User: The target is a DUF4258 domain-containing protein from a Candidatus Woesearchaeota archaeon, or possibly one domain of it.
Target sequence: MHNIHSALLLLKHCTMSKIIITPSFQRKALGRAYHDGLIKNTFCTQKIFGITDQENDTFKLLYQHTTENDLCIACRIQADHIIPITIYPSKRSKRIRNDEH
Starting antibody Fv: VH: EVQLVESGGGVVQPGRSLRLSCAASGFDLNFNNMHWVRQAPGKGLEWVAVIRFIKDNKYYADSVKGRFTISRDNSKSTLYLQMNNLRAEDTAVYYCARFDFVLTRSRLYFLESFDYWGQGTLVTVSS VL: QSVLTQPPSVSAAPGQKVTISCSGSSSNFRYLGVSWYQQLPGTAPKLLIYDNSPHESGIPDRFSGSKSGTSATLGITGLQTGDEADYYCGTESEDGKAYVFGGGTKLTVL

The predicted pose of the binder on its target:
């Protein structure tokens, strides 16, 4: 069972071998032109802007990508492995860091 | 209470080295993007370096690249700036600063603003 | 490398309003979160505004921020002599690896 703290620790020390690309996720990612190399490099090197606990060891992550869009990746964390579920672009303008006011 | 306290500044001759420390308390240094920012006497703020949360990736201003090294020791809650081959233009007050974040029970977002600064430590490079 | 341009100084009388501009040199400026910092004489900078418009906890509502296109603005209403300080805008660099400050604006309250 993971929480935000334990998930961040695992993400902080992420290595390529700890990321498990499933066939289901790979098909969804390739439909958006996101290749395995991009996905693994995102976890291991890109700037993270946010993490949301979605329960059941599932987390939604927001990473830097292009000048107009970040990458949103939903993943399951199982033991010390990261298992991406889906990936999609998120507008940089939606880096909302404080409240709906 | 979040606090950042710099130390290690002083007067040194050009070409010498100096190591600055920033003692952090009230937060977990390990889970933060930490920066050094400097201000030459009578001048504006100049960003110097960052050590990122992810894999402790490090980036530097062009003016210090190859001479300065940022690092941290999480067991001592301390951020460091190793400054080698110091030059007169490195004379400044050096601040450590952290990027802000929003934390709720279910969400954390890293911001791109410095919510806490130390009081600074003066480095003077002169012969 | 991005450049943030601020006027070197502004002034106004107590009780009045002043605005301080921050112009980005890159078209990517519209996607960036702009922060504003106050530096009172002899002190460390203090965060006033983050992410373009929200103010930091404990900052009075008379400080406000906005951004449009390639320009961001800090507004200060009800000026007080204690507002006399240097003000800096800041944002991440275009590649997201560094941080950039404006040159600073000295506010004088006459």
């Amino acid at each position: 069972m993971h929480n935000i703290h334990s998930a961040l620790l695992l993400l902080k020390h992420c290595t390529m071998s700890k990321i498990i690309i499933t066939p289901s996720f790979q098909r969804k990612a390739l439909g958006r032109a996101y290749h395995d190399g991009l996905i693994k490099n995102t976890f291991c090197t890109q700037k993270i802007f946010g993490i949301t606990d979605q329960e059941n060891d599932t987390f939604k992550l927001l990473y830097q990508h292009t000048t107009e869009n970040d990458l949103c990746i939903a993943c399951r964390i199982q033991a010390d492995h990261i298992i991406p579920i889906t990936i999609y672009p998120s507008k940089r303008s939606k880096r909302i860091r404080n409240d709906e006011h | 209470e979040v606090q950042l306290v710099e130390s290690g500044g002083g007067v040194v001759q050009p070409g010498r080295s100096l190591r600055l420390s920033c003692a952090a308390s009230g937060f977990d240094l390990n889970f933060n993007n930490m920066h050094w920012v400097r201000q030459a006497p009578g001048k504006g703020l100049e960003w110097v370096a960052v050590i990122r949360f992810i894999k402790d990736n490090k980036y530097y201003a062009d003016s210090v690249k190859g001479r300065f090294t940022i690092s941290r020791d999480n067991s001592k809650s301390t951020l460091y700036l190793q400054m080698n081959n110091l030059r007169a233009e490195d004379t400044a007050v050096y601040y450590c600063a952290r990027f802000d974040f929003v934390l709720t029970r279910s969400r954390l977002y890293f911001l791109e603003s410095f919510d806490y600064w130390g009081q600074g430590t003066l480095v003077t490079v002169s012969s | 490398q991005s450049v943030l341009t601020q006027p070197p100084s502004v002034s106004a009388a107590p009780g009045q309003k002043v605005t301080i501009s921050c112009s980005g040199s890159s078209s990517n400026f519209r996607y960036l979160g702009v922060s504003w910092y106050q530096q009172l004489p002899g002190t460390a900078p203090k965060l006033l505004i983050y992410d373009n418009s929200p103010h930091e906890s404990g900052i009075p509502d008379r400080f406000s921020g906005s951004k449009s296109g390639t320009s961001a603005t800090l507004g200060i209403t009800g000026l007080q002599t204690g507002d006399e300080a240097d003000y800096y805008c800041g944002t991440e660099s275009e590649d997201g690896k560094a941080y950039v400050f404006g040159g600073g604006t000295k506010l004088t309250v006459l």
Where do they meet?

Model: The site spans a helix bearing Leu8 and Lys12, a stretch from Cys44 through a strand to Asp53, and a basic patch around Arg95. All structures and binding outcomes here are predicted, not measured. H: and L: mark the antibody's heavy and light chains, target residues have no prefix, and numbering is sequential along each chain.

User: H:Leu103 has no steady contact, while H:Leu108 meets Ile51 through packing and a backbone hydrogen bond. Does H:Leu103Glu/H:Leu108Ile leave binding unchanged?

Model: No, predicted binding goes up, making this the working design. H:Glu103 hydrogen-bonds to His5, which H:Phe31 stops touching. H:Ile108 keeps the backbone bond and rests against Ile4. Either new contact could explain the gain.

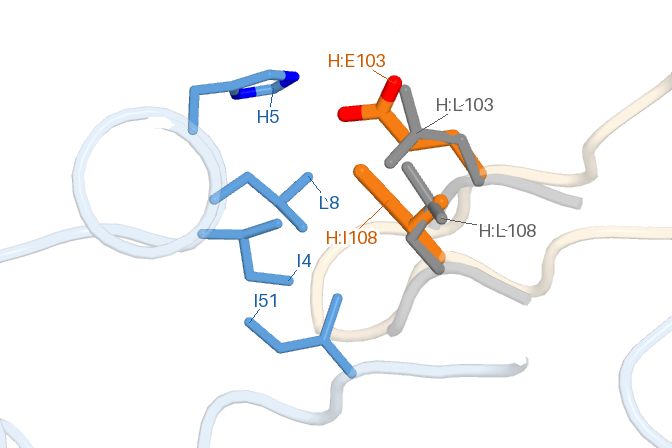
H:Leu103Glu/H:Leu108Ile, with old side chains gray, new ones orange, and target Ile4, His5, Leu8 and Ile51 blue. In every panel, a dashed line is a polar contact in that particular model; a bond that most other predictions lack is treated as absent in the text.

User: H:Ile54 touches Ile48. H:Phe110 lies against Leu8, Ile48 and Phe49, pairing backbones with Phe49. If I introduce H:Ile54Val/H:Phe110Asp, what happens?

Model: Predicted binding decreases sharply, with no reliable pose. Burying a carboxylate among hydrophobic residues is probably costly, though the shorter valine may contribute.

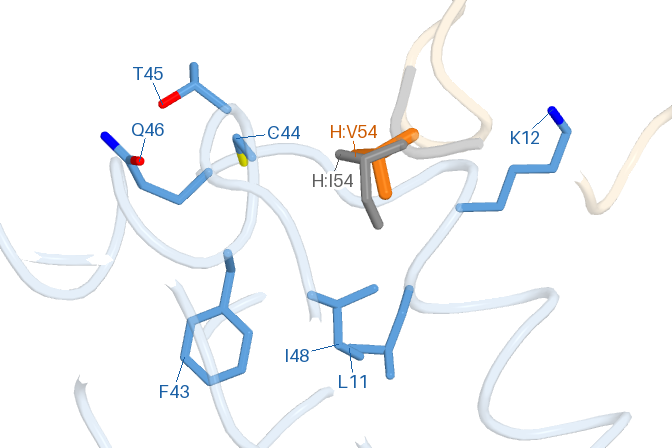
H:Ile54Val on the earlier pose, near Cys44 and Ile48.

User: H:Lys55 hydrogen-bonds to the Lys12 and Cys14 backbones, and H:Ser106 to that of Asp53. Does H:Lys55Asn/H:Ser106Arg strengthen binding?

Model: Yes, modelled binding strengthens, and both changes carry forward. Those bonds persist, H:Asn55 adds one to the Cys44 backbone, and H:Ile54 now touches Cys44. Elsewhere, L:Tyr31 bonds to Glu68 and L:Glu92 trades Lys47 packing for an Arg95 salt bridge, while H:Glu112 loses one to Arg97. The short amide plausibly suits this backbone-lined spot, but neither change is tested alone.

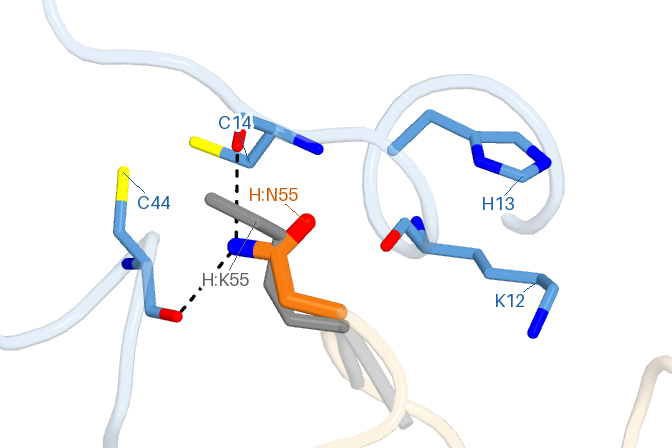
H:Lys55Asn beside Lys12, Cys14 and Cys44.

User: H:Phe31 covers Leu8 and Leu9, and H:Phe110 also reaches Leu8. Does H:Phe31Val/H:Phe110Asn leave binding unchanged?

Model: No, predicted binding falls steeply and the antibody cannot be placed confidently. Removing both rings likely strips hydrophobic cover from the helix.

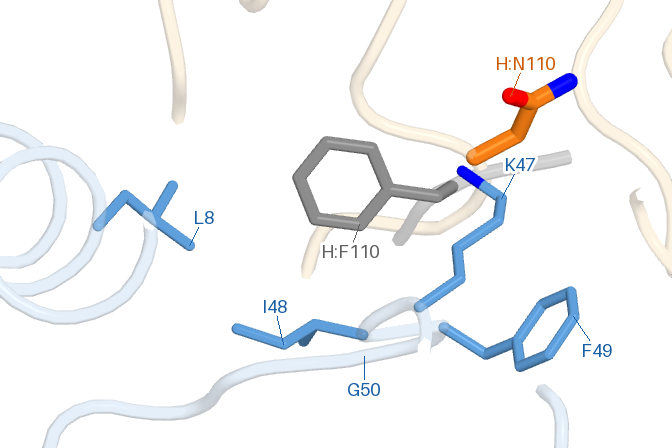
H:Phe110Asn near Leu8, Ile48 and Phe49.

User: H:Phe99 grazes Lys47. H:Glu112 forms salt bridges with Lys47 and Arg95 and touches Phe49. What happens with H:Phe99Tyr/H:Glu112Ala?

Model: Computed binding decreases greatly, leaving no dependable pose. Losing the acid facing those basic residues is a likely cause, although tyrosine's hydroxyl could also interfere.

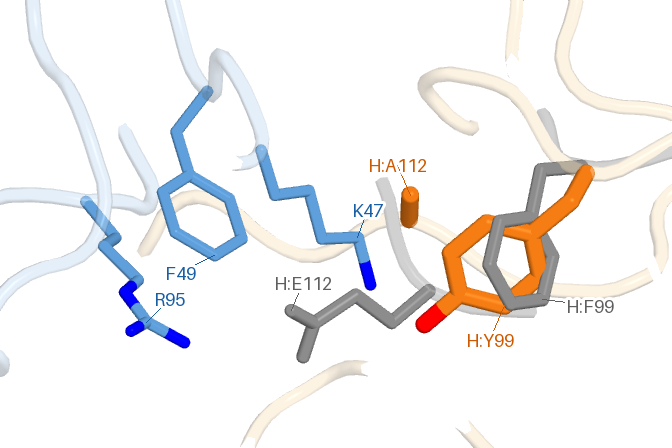
H:Phe99Tyr/H:Glu112Ala on the earlier pose, with Lys47, Phe49 and Arg95.

User: H:Arg52 bonds to the Thr45 backbone and lies against Lys47, while L:Asp51 brushes Ile96. Does H:Arg52Gln/L:Asp51Trp strengthen binding?

Model: No, predicted binding gets much weaker, and placement is uncertain. Glutamine may fall short of Thr45, or tryptophan may crowd the interface.

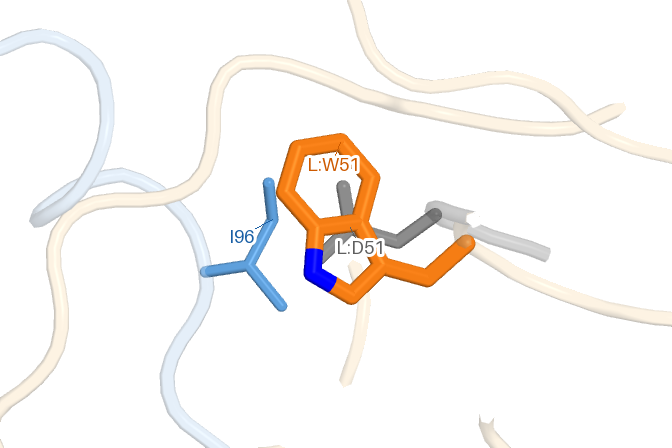
L:Asp51Trp on the earlier pose, beside Ile96.

User: H:Ile108 touches Ile4 and pairs backbones with Ile51. Does H:Ile108Gln leave binding unchanged?

Model: No, modelled binding drops sharply, without a trustworthy pose. Glutamine could make the same backbone bond, so the loss suggests that this spot needs a hydrophobic side chain.

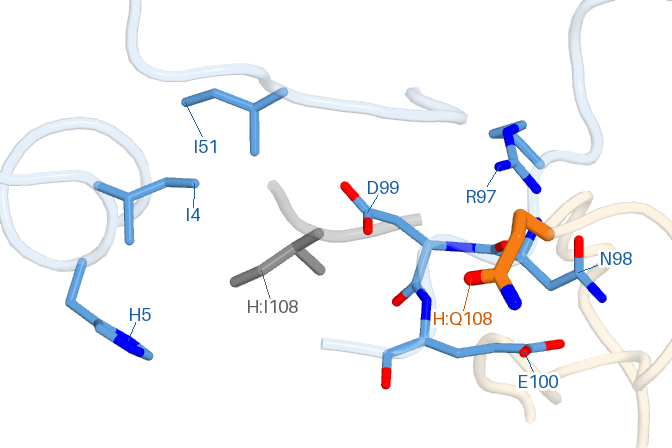
H:Ile108Gln on the earlier pose, near Ile4 and Ile51.

User: H:Asn55 bonds to the Lys12, Cys14 and Cys44 backbones, and L:Asn28 touches Thr67. What happens if I introduce H:Asn55Gly/L:Asn28Asp?

Model: Predicted binding decreases greatly and the pose shifts. Neither new residue holds a contact, and H:Ile54 loses Cys44, H:Glu112 loses Phe49, and L:Tyr31 loses its Glu68 bond. Glycine may loosen the loop by removing the anchoring amide, though the new charge could matter too.

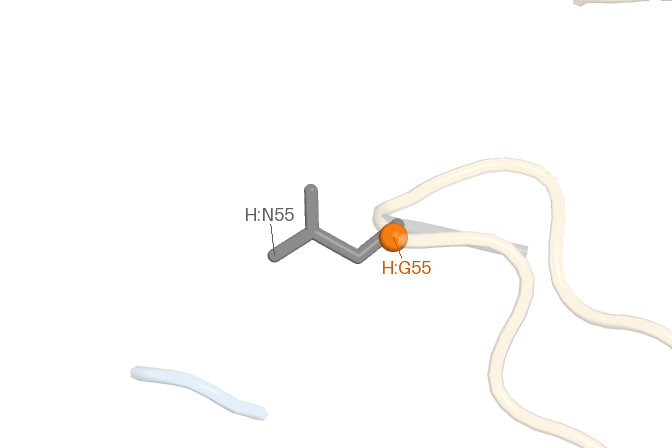
H:Asn55Gly, with the earlier antibody overlaid on the variant's pose.

User: H:Phe99 only skims Lys47, as L:Asp51 does Ile96. Does H:Phe99Gln/L:Asp51Ser strengthen binding?

Model: No, predicted binding stays about the same, so neither change is kept. H:Gln99 still skims Lys47, L:Ser51 settles against Ile96, and H:Glu112 loses its Phe49 contact. Neither original side chain seems essential.

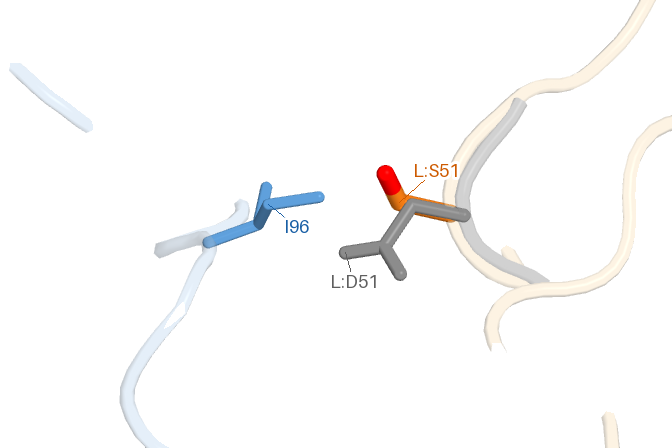
L:Asp51Ser beside Ile96.

User: H:Tyr109 leans on Arg97, and H:Phe110 on Leu8, Ile48 and Phe49. Does H:Tyr109Asp/H:Phe110Leu leave binding unchanged?

Model: No, computed binding goes far down, with no convincing pose. Leucine is hydrophobic but may not fill the ring's space, and aspartate's charge may not repay the lost tyrosine packing.

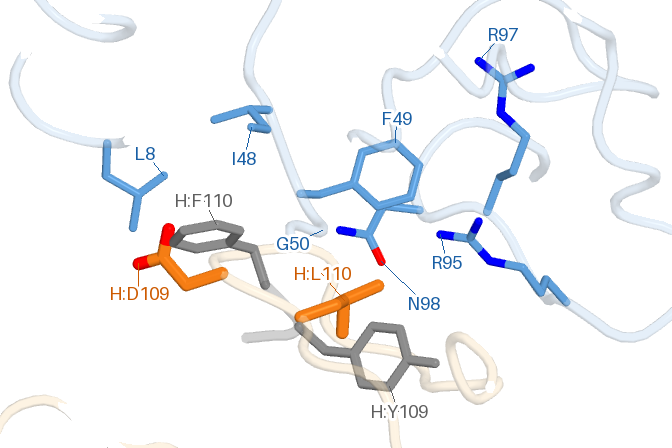
H:Tyr109Asp/H:Phe110Leu with Leu8, Ile48, Phe49 and Arg97.

User: H:Leu111 lightly contacts Ile96, and L:Asn28 rests on Thr67. What happens with H:Leu111Gln/L:Asn28Lys?

Model: Predicted binding decreases sharply, and the antibody sits differently. H:Gln111 grazes Thr52, while L:Lys28 finds no steady partner. The modest original contacts do not explain so large a loss.

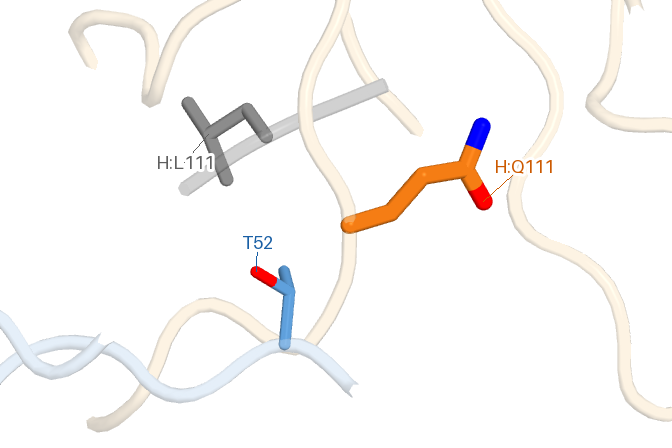
H:Leu111Gln near Thr52, with the earlier antibody overlaid on the variant's pose.

User: H:Phe53 nestles among Leu8, Lys12 and Ile48, its backbone bonding to Lys12. Does H:Phe53Val strengthen binding?

Model: No, modelled binding gets far weaker, and no reliable pose emerges. Valine is probably too small to bridge the helix and Ile48.

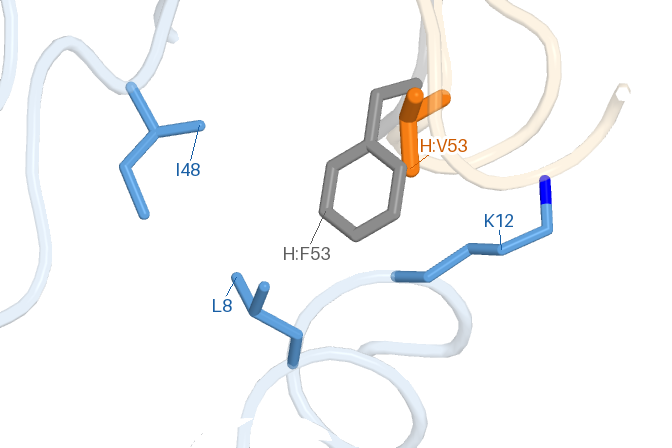
H:Phe53Val on the earlier pose, among Leu8, Lys12 and Ile48.

User: H:Leu111 brushes Ile96, and L:Gly96 just reaches Lys47 and Gln64. Does H:Leu111Asn/L:Gly96Asn leave binding unchanged?

Model: No, predicted binding falls steeply, in a different pose. H:Asn111 skims Thr52 and L:Asn96 holds no contact. Leucine or glycine may support loop shape, but the contacts cannot settle that.

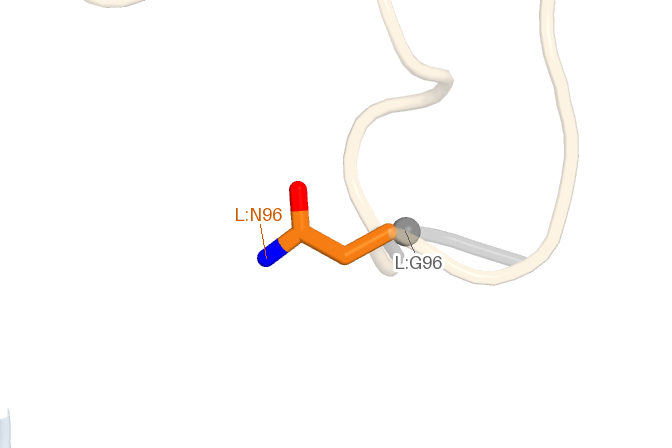
L:Gly96Asn, with the earlier antibody overlaid on the variant's pose.

User: H:Ile54 sits against Cys44 and Ile48. If I introduce H:Ile54Ala, what happens?

Model: Computed binding decreases greatly, and the pose becomes uncertain. Alanine likely leaves a hydrophobic gap, which valine may also do in the earlier paired variant.

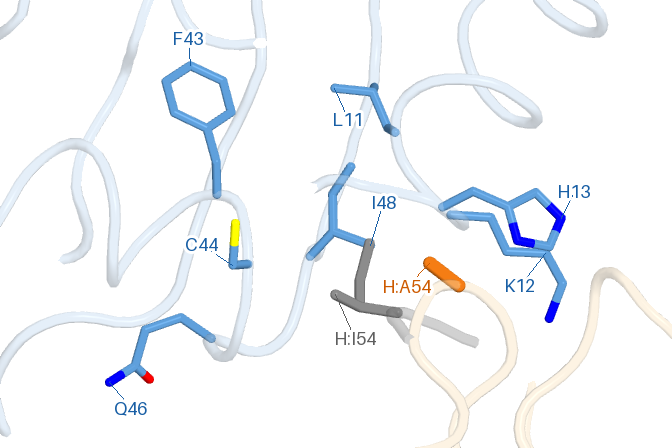
H:Ile54Ala on the earlier pose, near Leu11, Cys44 and Ile48.

User: H:Phe99 grazes Lys47, while H:Phe110 contacts Leu8, Ile48 and Phe49. Does H:Phe99Pro/H:Phe110Pro strengthen binding?

Model: No, predicted binding gets much weaker. H:Pro110 still touches Ile48 and Phe49 but loses Leu8 and the Phe49 backbone bond. H:Ile54 loses Ile48, and L:Tyr31 trades its Glu68 bond for contact with Arg92. Proline lacks a backbone NH, which may break the strand pairing, and either proline could distort the loop.

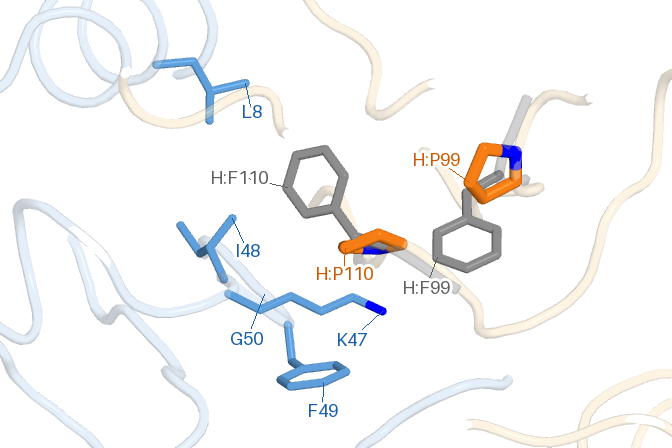
H:Phe99Pro/H:Phe110Pro with Leu8, Lys47, Ile48 and Phe49.

User: H:Arg107 lies against Thr52 and forms a salt bridge with Asp99. Does H:Arg107Thr leave binding unchanged?

Model: No, predicted binding goes up, and the change joins the working design. H:Thr107 gives up the salt bridge but hydrogen-bonds to Thr52. Threonine also favors extended backbones, so it may steady the neighboring strand pairing.

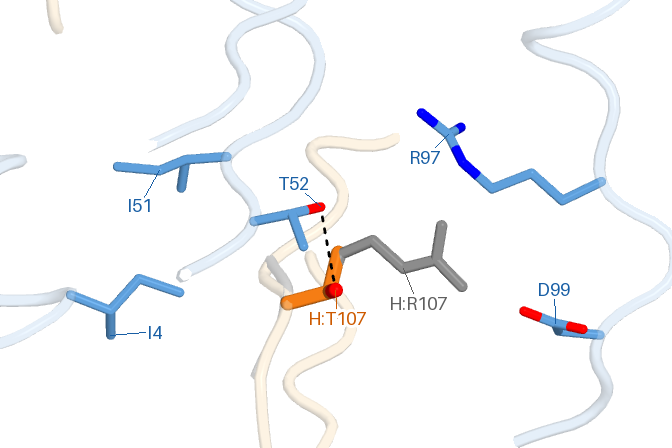
H:Arg107Thr near Thr52 and Asp99.

User: H:Asp56 forms a salt bridge with Lys12, and H:Ile108 contacts Ile4 and the Ile51 backbone. What happens with H:Asp56Trp/H:Ile108Gln?

Model: Modelled binding decreases sharply, with no dependable pose. H:Ile108Gln is already damaging alone, so the cost of removing the salt bridge remains unclear.

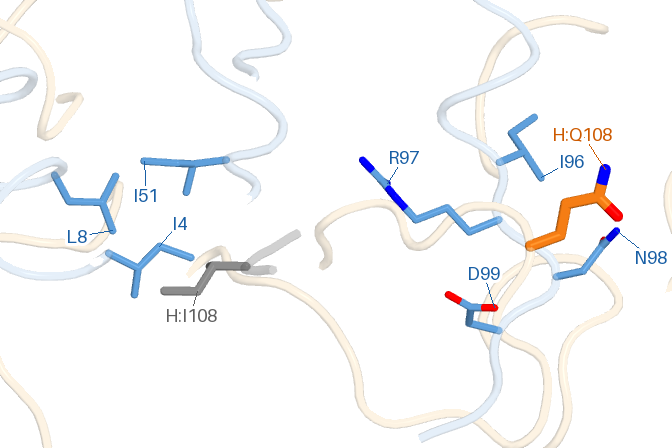
H:Ile108Gln on the earlier pose, near Ile4, Leu8 and Ile51.

User: Which design comes out best overall?

Model: The one carrying H:Lys55Asn/H:Leu103Glu/H:Ser106Arg/H:Arg107Thr/H:Leu108Ile, predicted to bind far better than the start. Its interface is confidently modelled and includes a salt bridge from H:Arg106 to Glu55.
Final sequence: VH: EVQLVESGGGVVQPGRSLRLSCAASGFDLNFNNMHWVRQAPGKGLEWVAVIRFINDNKYYADSVKGRFTISRDNSKSTLYLQMNNLRAEDTAVYYCARFDFVETRRTIYFLESFDYWGQGTLVTVSS VL: QSVLTQPPSVSAAPGQKVTISCSGSSSNFRYLGVSWYQQLPGTAPKLLIYDNSPHESGIPDRFSGSKSGTSATLGITGLQTGDEADYYCGTESEDGKAYVFGGGTKLTVL

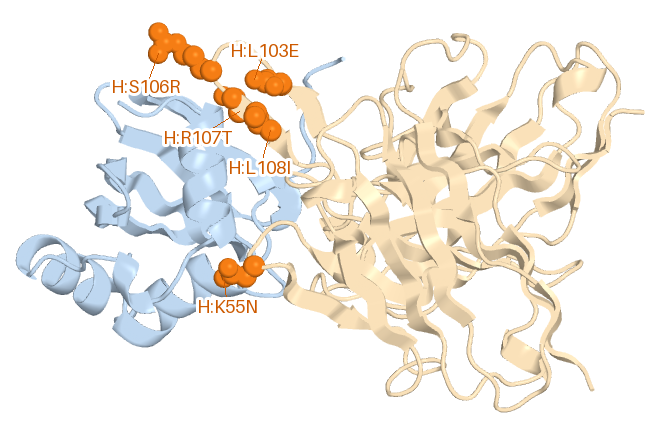
The final complex, with the target pale blue, the antibody pale orange and changed side chains as orange spheres.

User: What does this target want from a binder?

Model: The predictions favor substantial hydrophobic side chains over Ile4, Leu8 and Ile48. Single changes support an aromatic ring at H:53 and bulky aliphatic residues at H:54 and H:108. Paired changes repeatedly point to H:Phe110, and less firmly to H:Phe31.

They also favor a heavy-chain CDR3 that pairs backbones with the strand from Phe49 to Asp53, with threonine at H:107 bonding to Thr52. Around that core, the preferred polar partners appear to be H:Asn55 for exposed backbone, H:Glu103 for His5, H:Arg106 for Glu55 and H:Glu112 for Arg95, though none is tested alone.

They argue against shrinking the core residues or making them polar, and against prolines in the pairing loop. Light contact does not guarantee freedom to substitute: H:Phe99Gln/L:Asp51Ser is tolerated, yet both variants that make H:Leu111 polar are predicted to bind far more weakly.